# Reshaping a nanobody against an archaeal MoaD/ThiS protein

The starting design is a 122-residue nanobody that sits across a strand and a neighbouring helix of its target, a MoaD/ThiS family protein from a Nitrososphaeria archaeon.

Target sequence: MVKVTVKAFATIREAIGEFGKISLEFPEQVTVKNLIEVLSKNFGEKFNSEVLDDNGLPKKTIKIFVNGRDIEFLDGLSTNLKDGDEVSLIPPIAGG

Starting nanobody: QVQLQESGGGSVQAGGSLKLSCAASGRLDDDYNMGWFRQAPGQDREFVATISWYGIRAYADSVKGRFTISRDNAKNTGYLQMNSLKPEDTAVYYCAAISTGDRRRRRYEYYWGQGTQVTVSS

Folding the sequences together gives this model.
């Protein structure tokens, strides 16, 4: 059992709920990509338009952090999530 | 085509427990997610919990640790165990089934139950 907390900010927060905080429980080890797919199905078009490109991958302008570390310095979307991990989804700042 | 029937709602005092059930019937051609949403008077419908076909669970922060979602795929039935209930949990609870209509375009189809009232008094 892997328990992950997701924190969404700004327009992504609006897409998933007023508080932007979701707890997920996975029966087995998962990646950041798997987590994004779950959110996509659960929150539908609002989430998808804010976070995903036309190919269903996260937009390059969206920042994804695991425990405060940008996944670009980890294994990207293939980064494995551990029990207690916190994943942050941060949309672009103006000018991006 | 898809029908959802909720049961298990009712009135309890704060600190009490209820278990909601949702039986799905009809043509469900894909591995679908089941979920619970709720709507209090004067508010928008809000996410409570979902469970995927493969057992992936998601919870709103306000219910984490108090609510447990589960499902029995053989019976096409989902359950929401609600413990440590608070007056702010008072709402109509709607069961949802979420299927992927067009996986390439991320077009999801939502099927809704009629709702079951949950009332928590202090």
């Amino acid at each position: 059992m892997v328990k992950v907390t997701v924190k969404a900010f700004a327009t992504i927060r609006e897409a998933i709920g007023e508080f932007g905080k979701i707890s997920l429980e996975f029966p087995e080890q998962v990646t950041v990509k798997n987590l994004i797919e779950v959110l996509s199905k659960n929150f539908g078009e609002k989430f998808n338009s804010e976070v995903l490109d036309d190919n269903g991958l996260p937009k390059k302008t969206i920042k994804i952090f695991v425990n405060g570390r940008d996944i670009e310095f980890l294994d990207g979307l293939s980064t494995n999530l551990k029990d207690g991990d916190e994943v942050s989804l941060i949309p672009p700042i103006a000018g991006g | 085509q898809v029908q959802l029937q909720e049961s298990g709602g009712g009135s309890v005092q704060a600190g009490g427990s209820l278990k909601l059930s949702c039986a799905a019937s009809g043509r469900l051609d894909d591995d679908y997610n089941m979920g619970w949403f709720r709507q209090a008077p004067g508010q928008d419908r809000e996410f409570v919990a979902t469970i995927s076909w493969y057992g992936i669970r998601a919870y709103a922060d306000s219910v984490k640790g108090r609510f447990t979602i589960s499902r029995d795929n053989a019976k096409n039935t989902g359950y929401l165990q609600m413990n440590s209930l608070k007056p702010e949990d008072t709402a109509v609870y709607y069961c949802a089934a979420i299927s992927t209509g067009d996986r390439r375009r991320r077009r999801y189809e939502y099927y809704w139950g009629q709702g079951t009232q949950v009332t928590v008094s202090s």

Numbering runs sequentially along each chain, without an antibody scheme, and residues belong to the nanobody unless marked as the target's. Arg57, Tyr59 and Asp61 pair backbone to backbone with target Glu25, Ser23 and Lys21. Phe47 and Ile56 cover hydrophobic side chains, while the binding loops, CDR1 to CDR3, gather around target Ser40, Lys41 and Asn42.

All structures and effects here come from comparing computer predictions, not from measurements. Each design is built from and judged against the baseline, the best design so far.

## The loops around target Lys41 and Asn42

Problem: Thr100 in CDR3 hydrogen-bonds to target Lys41. What does Thr100 to Ala do?

Solution: It is predicted to weaken binding. The variant cannot be placed reliably, though losing the hydroxyl is a plausible cause.

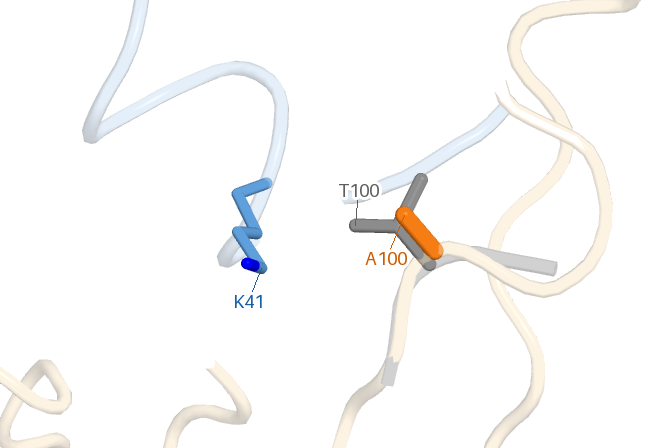
Thr100 to Ala beside target Lys41, with the old side chain gray, the new one orange and the target blue. Each close-up shows one of several predicted models, with close polar atoms joined by dashes; the discussion ignores those that don't recur across predictions.

Problem: Asp31 in CDR1 bonds to target Lys41 through its backbone. Tyr108 in CDR3 lies against target Ser40 and Lys41, hydrogen-bonding to the serine. How do Asp31 to Thr and Tyr108 to His fare?

Solution: Predicted binding weakens. The binding geometry is uncertain, and neither replacement can be singled out.

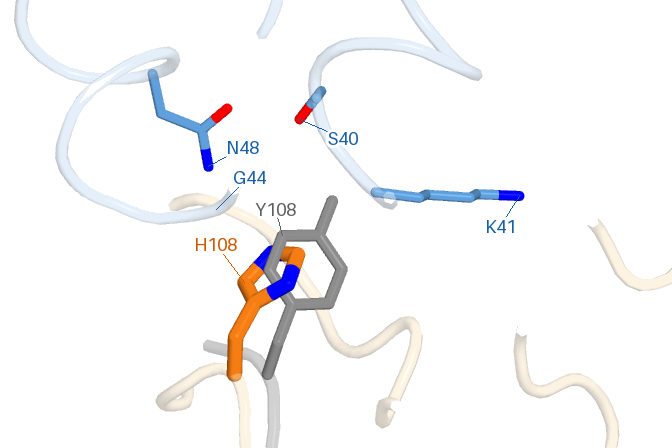
Tyr108 to His near target Ser40 and Lys41.

Problem: Ile98 in CDR3 rests against target Lys41. What about Ile98 to Pro?

Solution: Binding is expected to weaken. No dependable structure emerges, but proline may distort the loop's backbone.

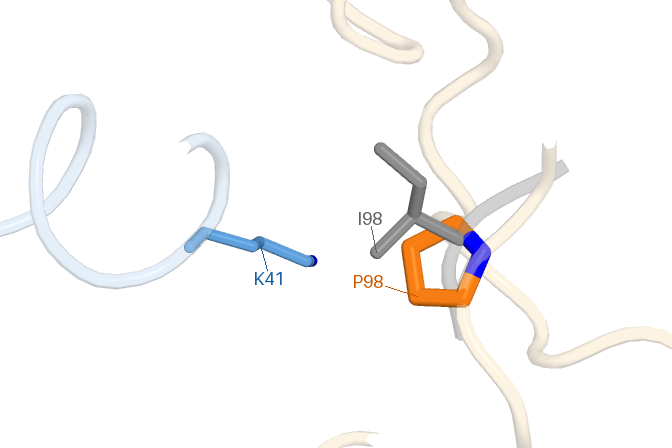
Ile98 to Pro beside target Lys41.

Problem: Asn33 in CDR1 touches target Lys41 and hydrogen-bonds to target Asn42. What follows from Asn33 to Thr?

Solution: This replacement is predicted to strengthen binding greatly, and it joins the baseline. Thr33 keeps the lysine contact without the asparagine bond, while Ser62 gains a hydrogen bond to target Glu18. The compact, branched side chain may let the whole nanobody settle better.

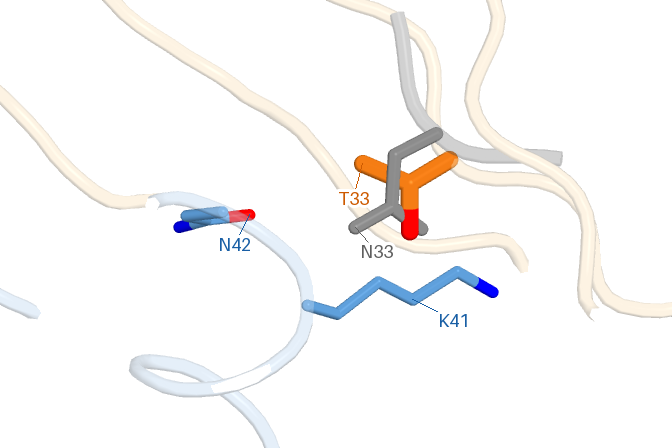
Asn33 to Thr beside target Lys41 and Asn42.

Problem: Tyr32 in CDR1 grazes target Lys41, and Thr50 in CDR2 nestles against target Asn42 with a hydrogen bond. What do Tyr32 to Ala and Thr50 to Gly do?

Solution: Predicted binding weakens sharply, leaving the nanobody's placement uncertain. Trimming both side chains may remove loop support as well as direct contact.

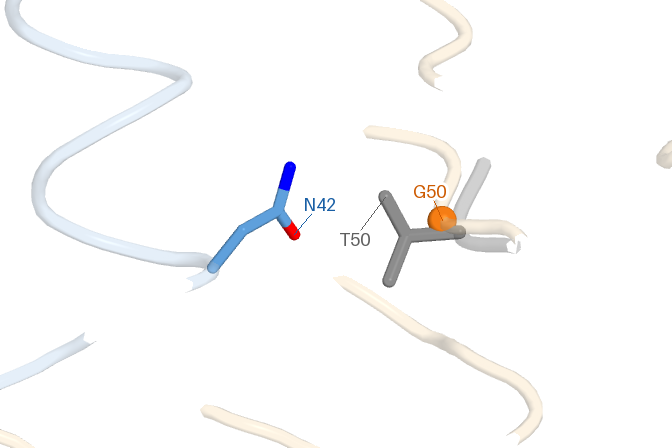
Thr50 to Gly beside target Asn42.

## CDR3 on the helix

Problem: Thr100 now only brushes target Lys41, while Tyr108 lies on target Ser40 and Lys41. How do Thr100 to Asp and Tyr108 to Leu compare?

Solution: Together they are predicted to weaken binding. Asp100 forms no salt bridge with the lysine, and Leu108 loses the serine contact, perhaps because it lacks the ring's reach.

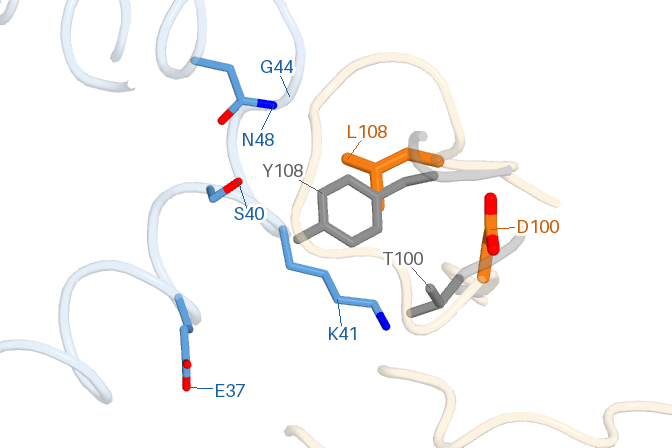
Tyr108 to Leu and Thr100 to Asp near target Ser40 and Lys41.

Problem: At the same patch of target Ser40 and Lys41, what does Tyr108 to Lys do alone?

Solution: Much weaker binding is predicted, with no trustworthy geometry. A flexible, positive chain is probably a poor substitute for a ring beside the target's lysine.

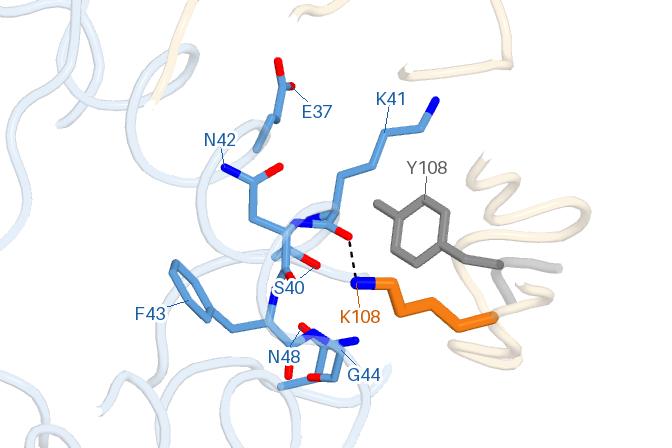
Tyr108 to Lys near target Glu37, Ser40 and Lys41.

## Between the strand and the helix

Problem: Thr50 bonds to target Asn42, while Tyr59 in CDR2 pairs with the backbone of target Ser23 and touches target Glu25. What comes of Thr50 to His and Tyr59 to Asn?

Solution: The pair is predicted to weaken binding severely. The new contacts are unclear; histidine may crowd the helix, or asparagine may cover too little of the strand.

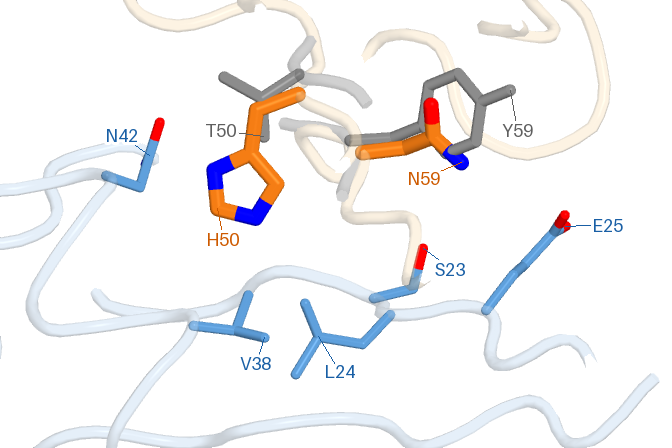
Tyr59 to Asn and Thr50 to His near target Ser23, Glu25 and Asn42.

Problem: Ile56 in CDR2 sits against target Phe26 and Val38, whereas Gly101 in CDR3 makes no consistent contact. What about Ile56 to Val with Gly101 to Ile?

Solution: Predicted binding strengthens, and both enter the baseline. Val56 keeps the same hydrophobic partners and Ile101 finds no lasting one, so the contacts do not explain the gain.

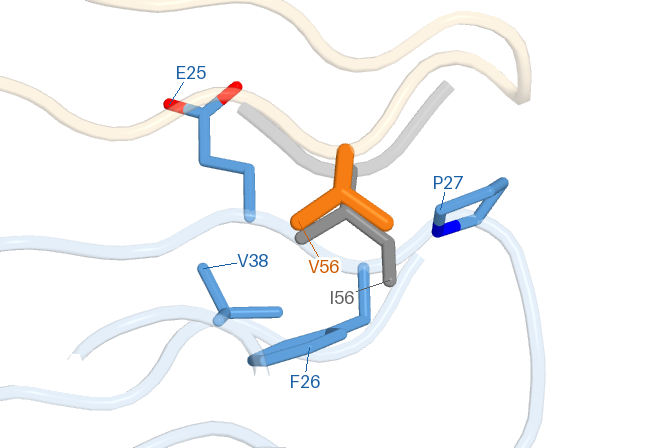
Ile56 to Val beside target Phe26 and Val38.

Problem: Tyr108 still covers target Ser40 and Lys41. How does Tyr108 to Glu fare?

Solution: Binding is expected to weaken greatly. Glu108 touches only the lysine, without a salt bridge. Elsewhere, Ala58 parts from target Leu24, and Ala60 and Ser62 from target Glu18, suggesting that the ring helps seat the whole nanobody.

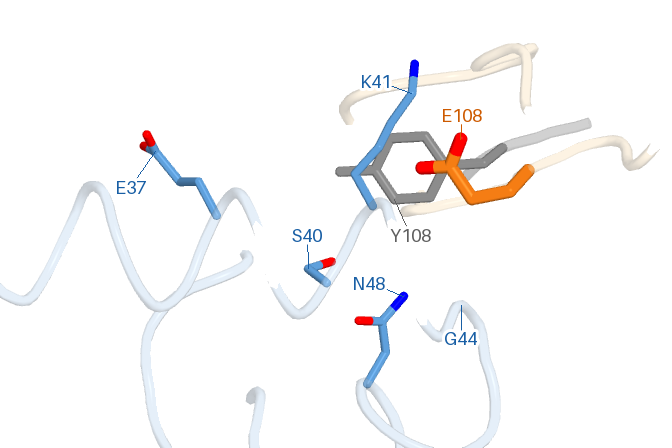
Tyr108 to Glu near target Ser40 and Lys41.

Problem: Thr50 bonds to target Asn42, and Val56 meets target Phe26 and Val38. What do Thr50 to Asn and Val56 to Tyr bring?

Solution: Modelled binding is far weaker. Asn50 keeps the bond, Tyr56 additionally reaches target Pro27 and Val30, and Tyr59 regains target Glu25. However, Ala58 leaves target Leu24, and Asp61 loses its backbone pairing and salt bridge with target Lys21. The added bulk may pry the strands apart.

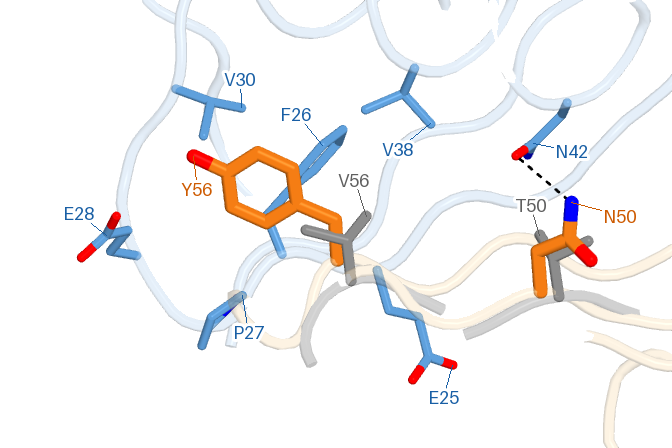
Val56 to Tyr and Thr50 to Asn near target Phe26, Val38 and Asn42.

Problem: Tyr54 in CDR2 skims target Pro27, and Ile98 leans on target Lys41. What happens with Tyr54 to Phe and Ile98 to Val?

Solution: This design is predicted to weaken binding. Both contacts persist, so they offer no clear explanation.

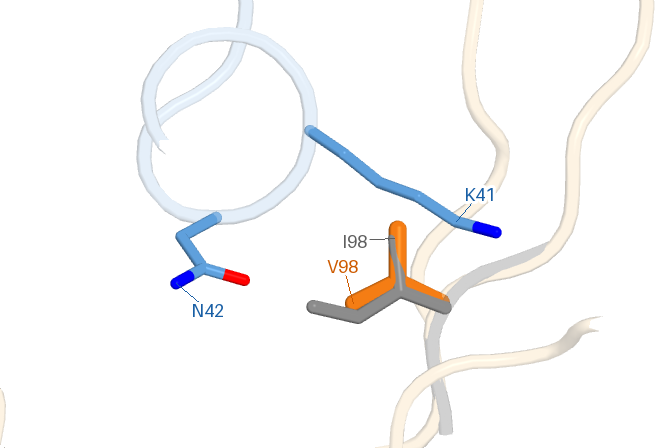
Ile98 to Val beside target Lys41 and Asn42.

Problem: Val56 touches target Phe26 and Val38. What does Val56 to Arg do?

Solution: Predicted binding drops steeply. No reliable arrangement emerges, but a long, charged side chain probably suits this hydrophobic patch poorly.

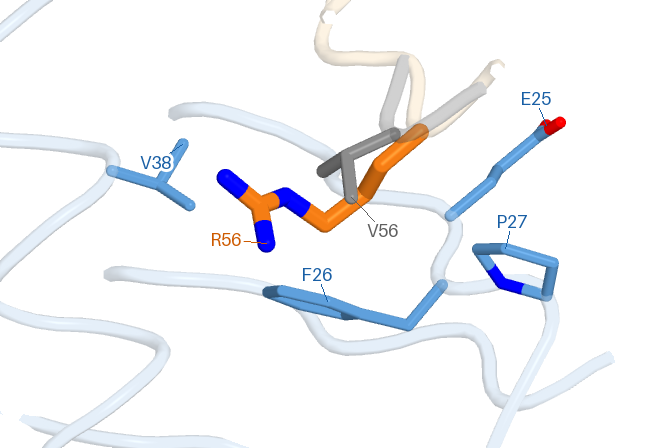
Val56 to Arg, laid onto the baseline's pose, near target Phe26 and Val38.

Problem: Tyr54 and Thr100 make only glancing contact with target Pro27 and Lys41, respectively. How do Tyr54 to Trp and Thr100 to Gln fare?

Solution: They are predicted to weaken binding greatly. Trp54 still skims the proline and Gln100 has no stable partner, small changes that hardly explain so large a loss.

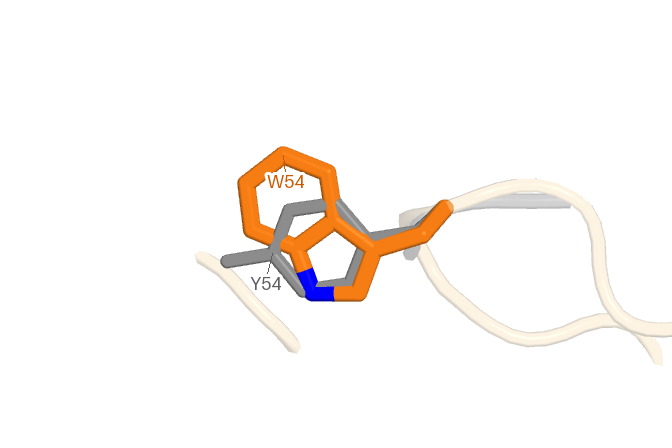
Tyr54 to Trp, with no target residue close enough to draw.

## The helix and its margins

Problem: Thr50 bonds to target Asn42, and Tyr110 in CDR3 hydrogen-bonds to the backbone of target Lys41, Asn42 and Gly44. What follows from Thr50 to Arg and Tyr110 to Ala?

Solution: Computed binding is much weaker, and the nanobody's position is uncertain. Alanine cannot make those side-chain bonds and arginine may not fit, so either could be responsible.

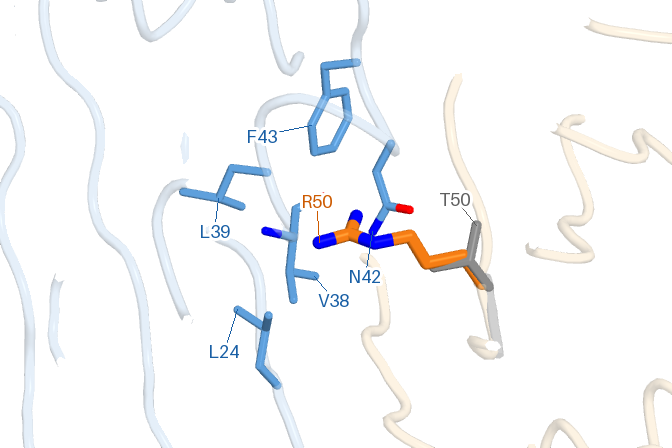
Thr50 to Arg, laid onto the baseline's pose, near target Leu24, Val38 and Asn42.

Problem: Arg106 in CDR3 forms a salt bridge with target Glu37, touches target Leu52 and bonds through its backbone to target Asn48. Tyr110 holds the target's backbone. What about Arg106 to Met with Tyr110 to His?

Solution: Predicted binding is essentially unchanged, so the baseline stays. Met106 loses the salt bridge but keeps those neighbours and adds target Ser40. His110 bonds only to target Lys41, and Ala58 leaves target Leu24. The new packing may offset the losses.

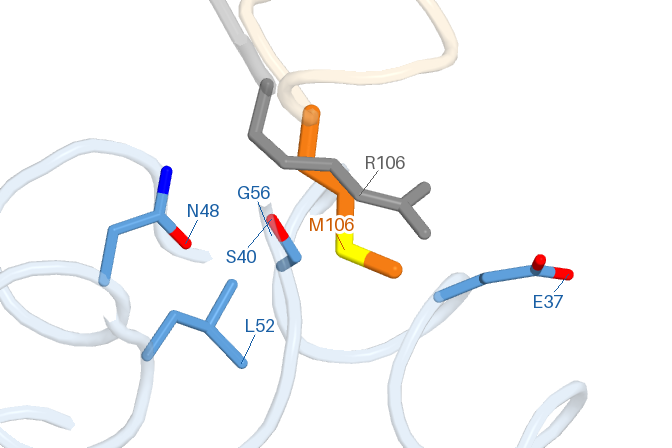
Arg106 to Met near target Glu37, Ser40 and Leu52.

Problem: With Tyr108 against target Ser40 and Lys41, what does Tyr108 to His do by itself?

Solution: It is predicted to weaken binding. His108 keeps only the lysine contact, so the smaller ring probably cannot span the patch.

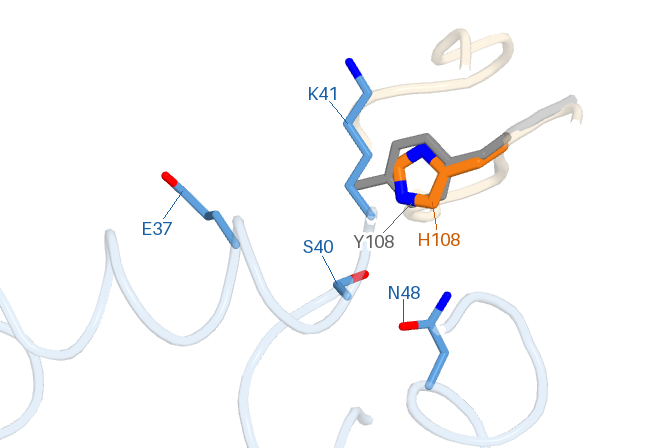
Tyr108 to His near target Glu37, Ser40 and Lys41.

Problem: Neither Trp53 in CDR2 nor Ser99 in CDR3 consistently touches the target. What comes of Trp53 to Tyr and Ser99 to Gln?

Solution: The pair is predicted to strengthen binding, and both are kept. Tyr53 has no regular partner and Gln99 merely brushes target Lys41, but Thr33 and the backbone of Ile98 gain hydrogen bonds to that lysine. One or both replacements may act by adjusting the loops.

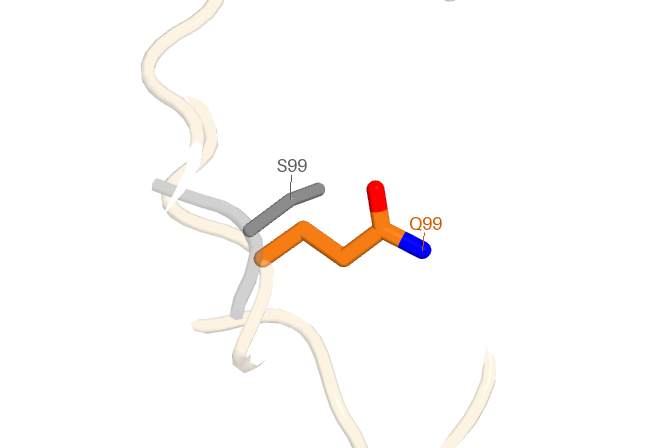
Ser99 to Gln, with no target residue close enough to draw.

## The whole interface

The best design carries Asn33 to Thr, Trp53 to Tyr, Ile56 to Val, Ser99 to Gln and Gly101 to Ile. Its interface is modelled with confidence, and it is predicted to bind far more strongly than the start.

Final nanobody: QVQLQESGGGSVQAGGSLKLSCAASGRLDDDYTMGWFRQAPGQDREFVATISYYGVRAYADSVKGRFTISRDNAKNTGYLQMNSLKPEDTAVYYCAAIQTIDRRRRRYEYYWGQGTQVTVSS

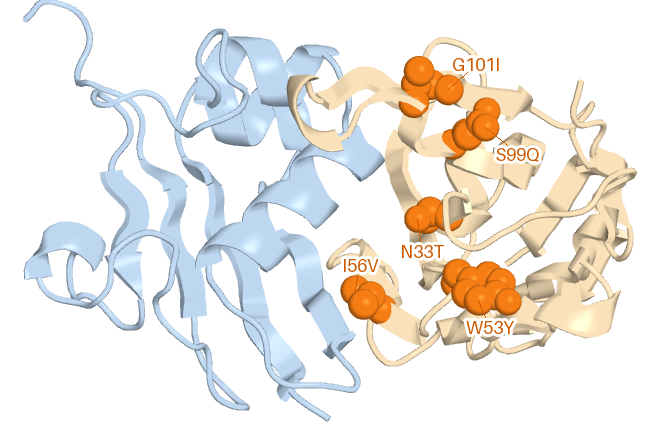
The final complex, with the target pale blue, the nanobody pale orange and changed side chains as orange spheres.

The predictions favor a binder that holds strand and helix together. Along the strand, that means backbone pairing from Arg57, Tyr59 and Asp61, with Phe47 and a compact hydrophobic residue at 56 covering the adjacent nonpolar surface.

On the helix, they favor surrounding target Lys41 with threonines at 33 and 100, isoleucine at 98 and tyrosine at 108. Small, polar Thr50 appears to suit target Asn42, although it is never changed alone. Arg106 and Tyr110 add polar contacts but tolerate joint replacement by methionine and histidine.

The predictions argue against alanine at 100, proline at 98, arginine at 56 and replacing Tyr108, especially with either charge. Extra bulk around 50 and 56 also looks risky, since new contacts there may come at the cost of strand pairing.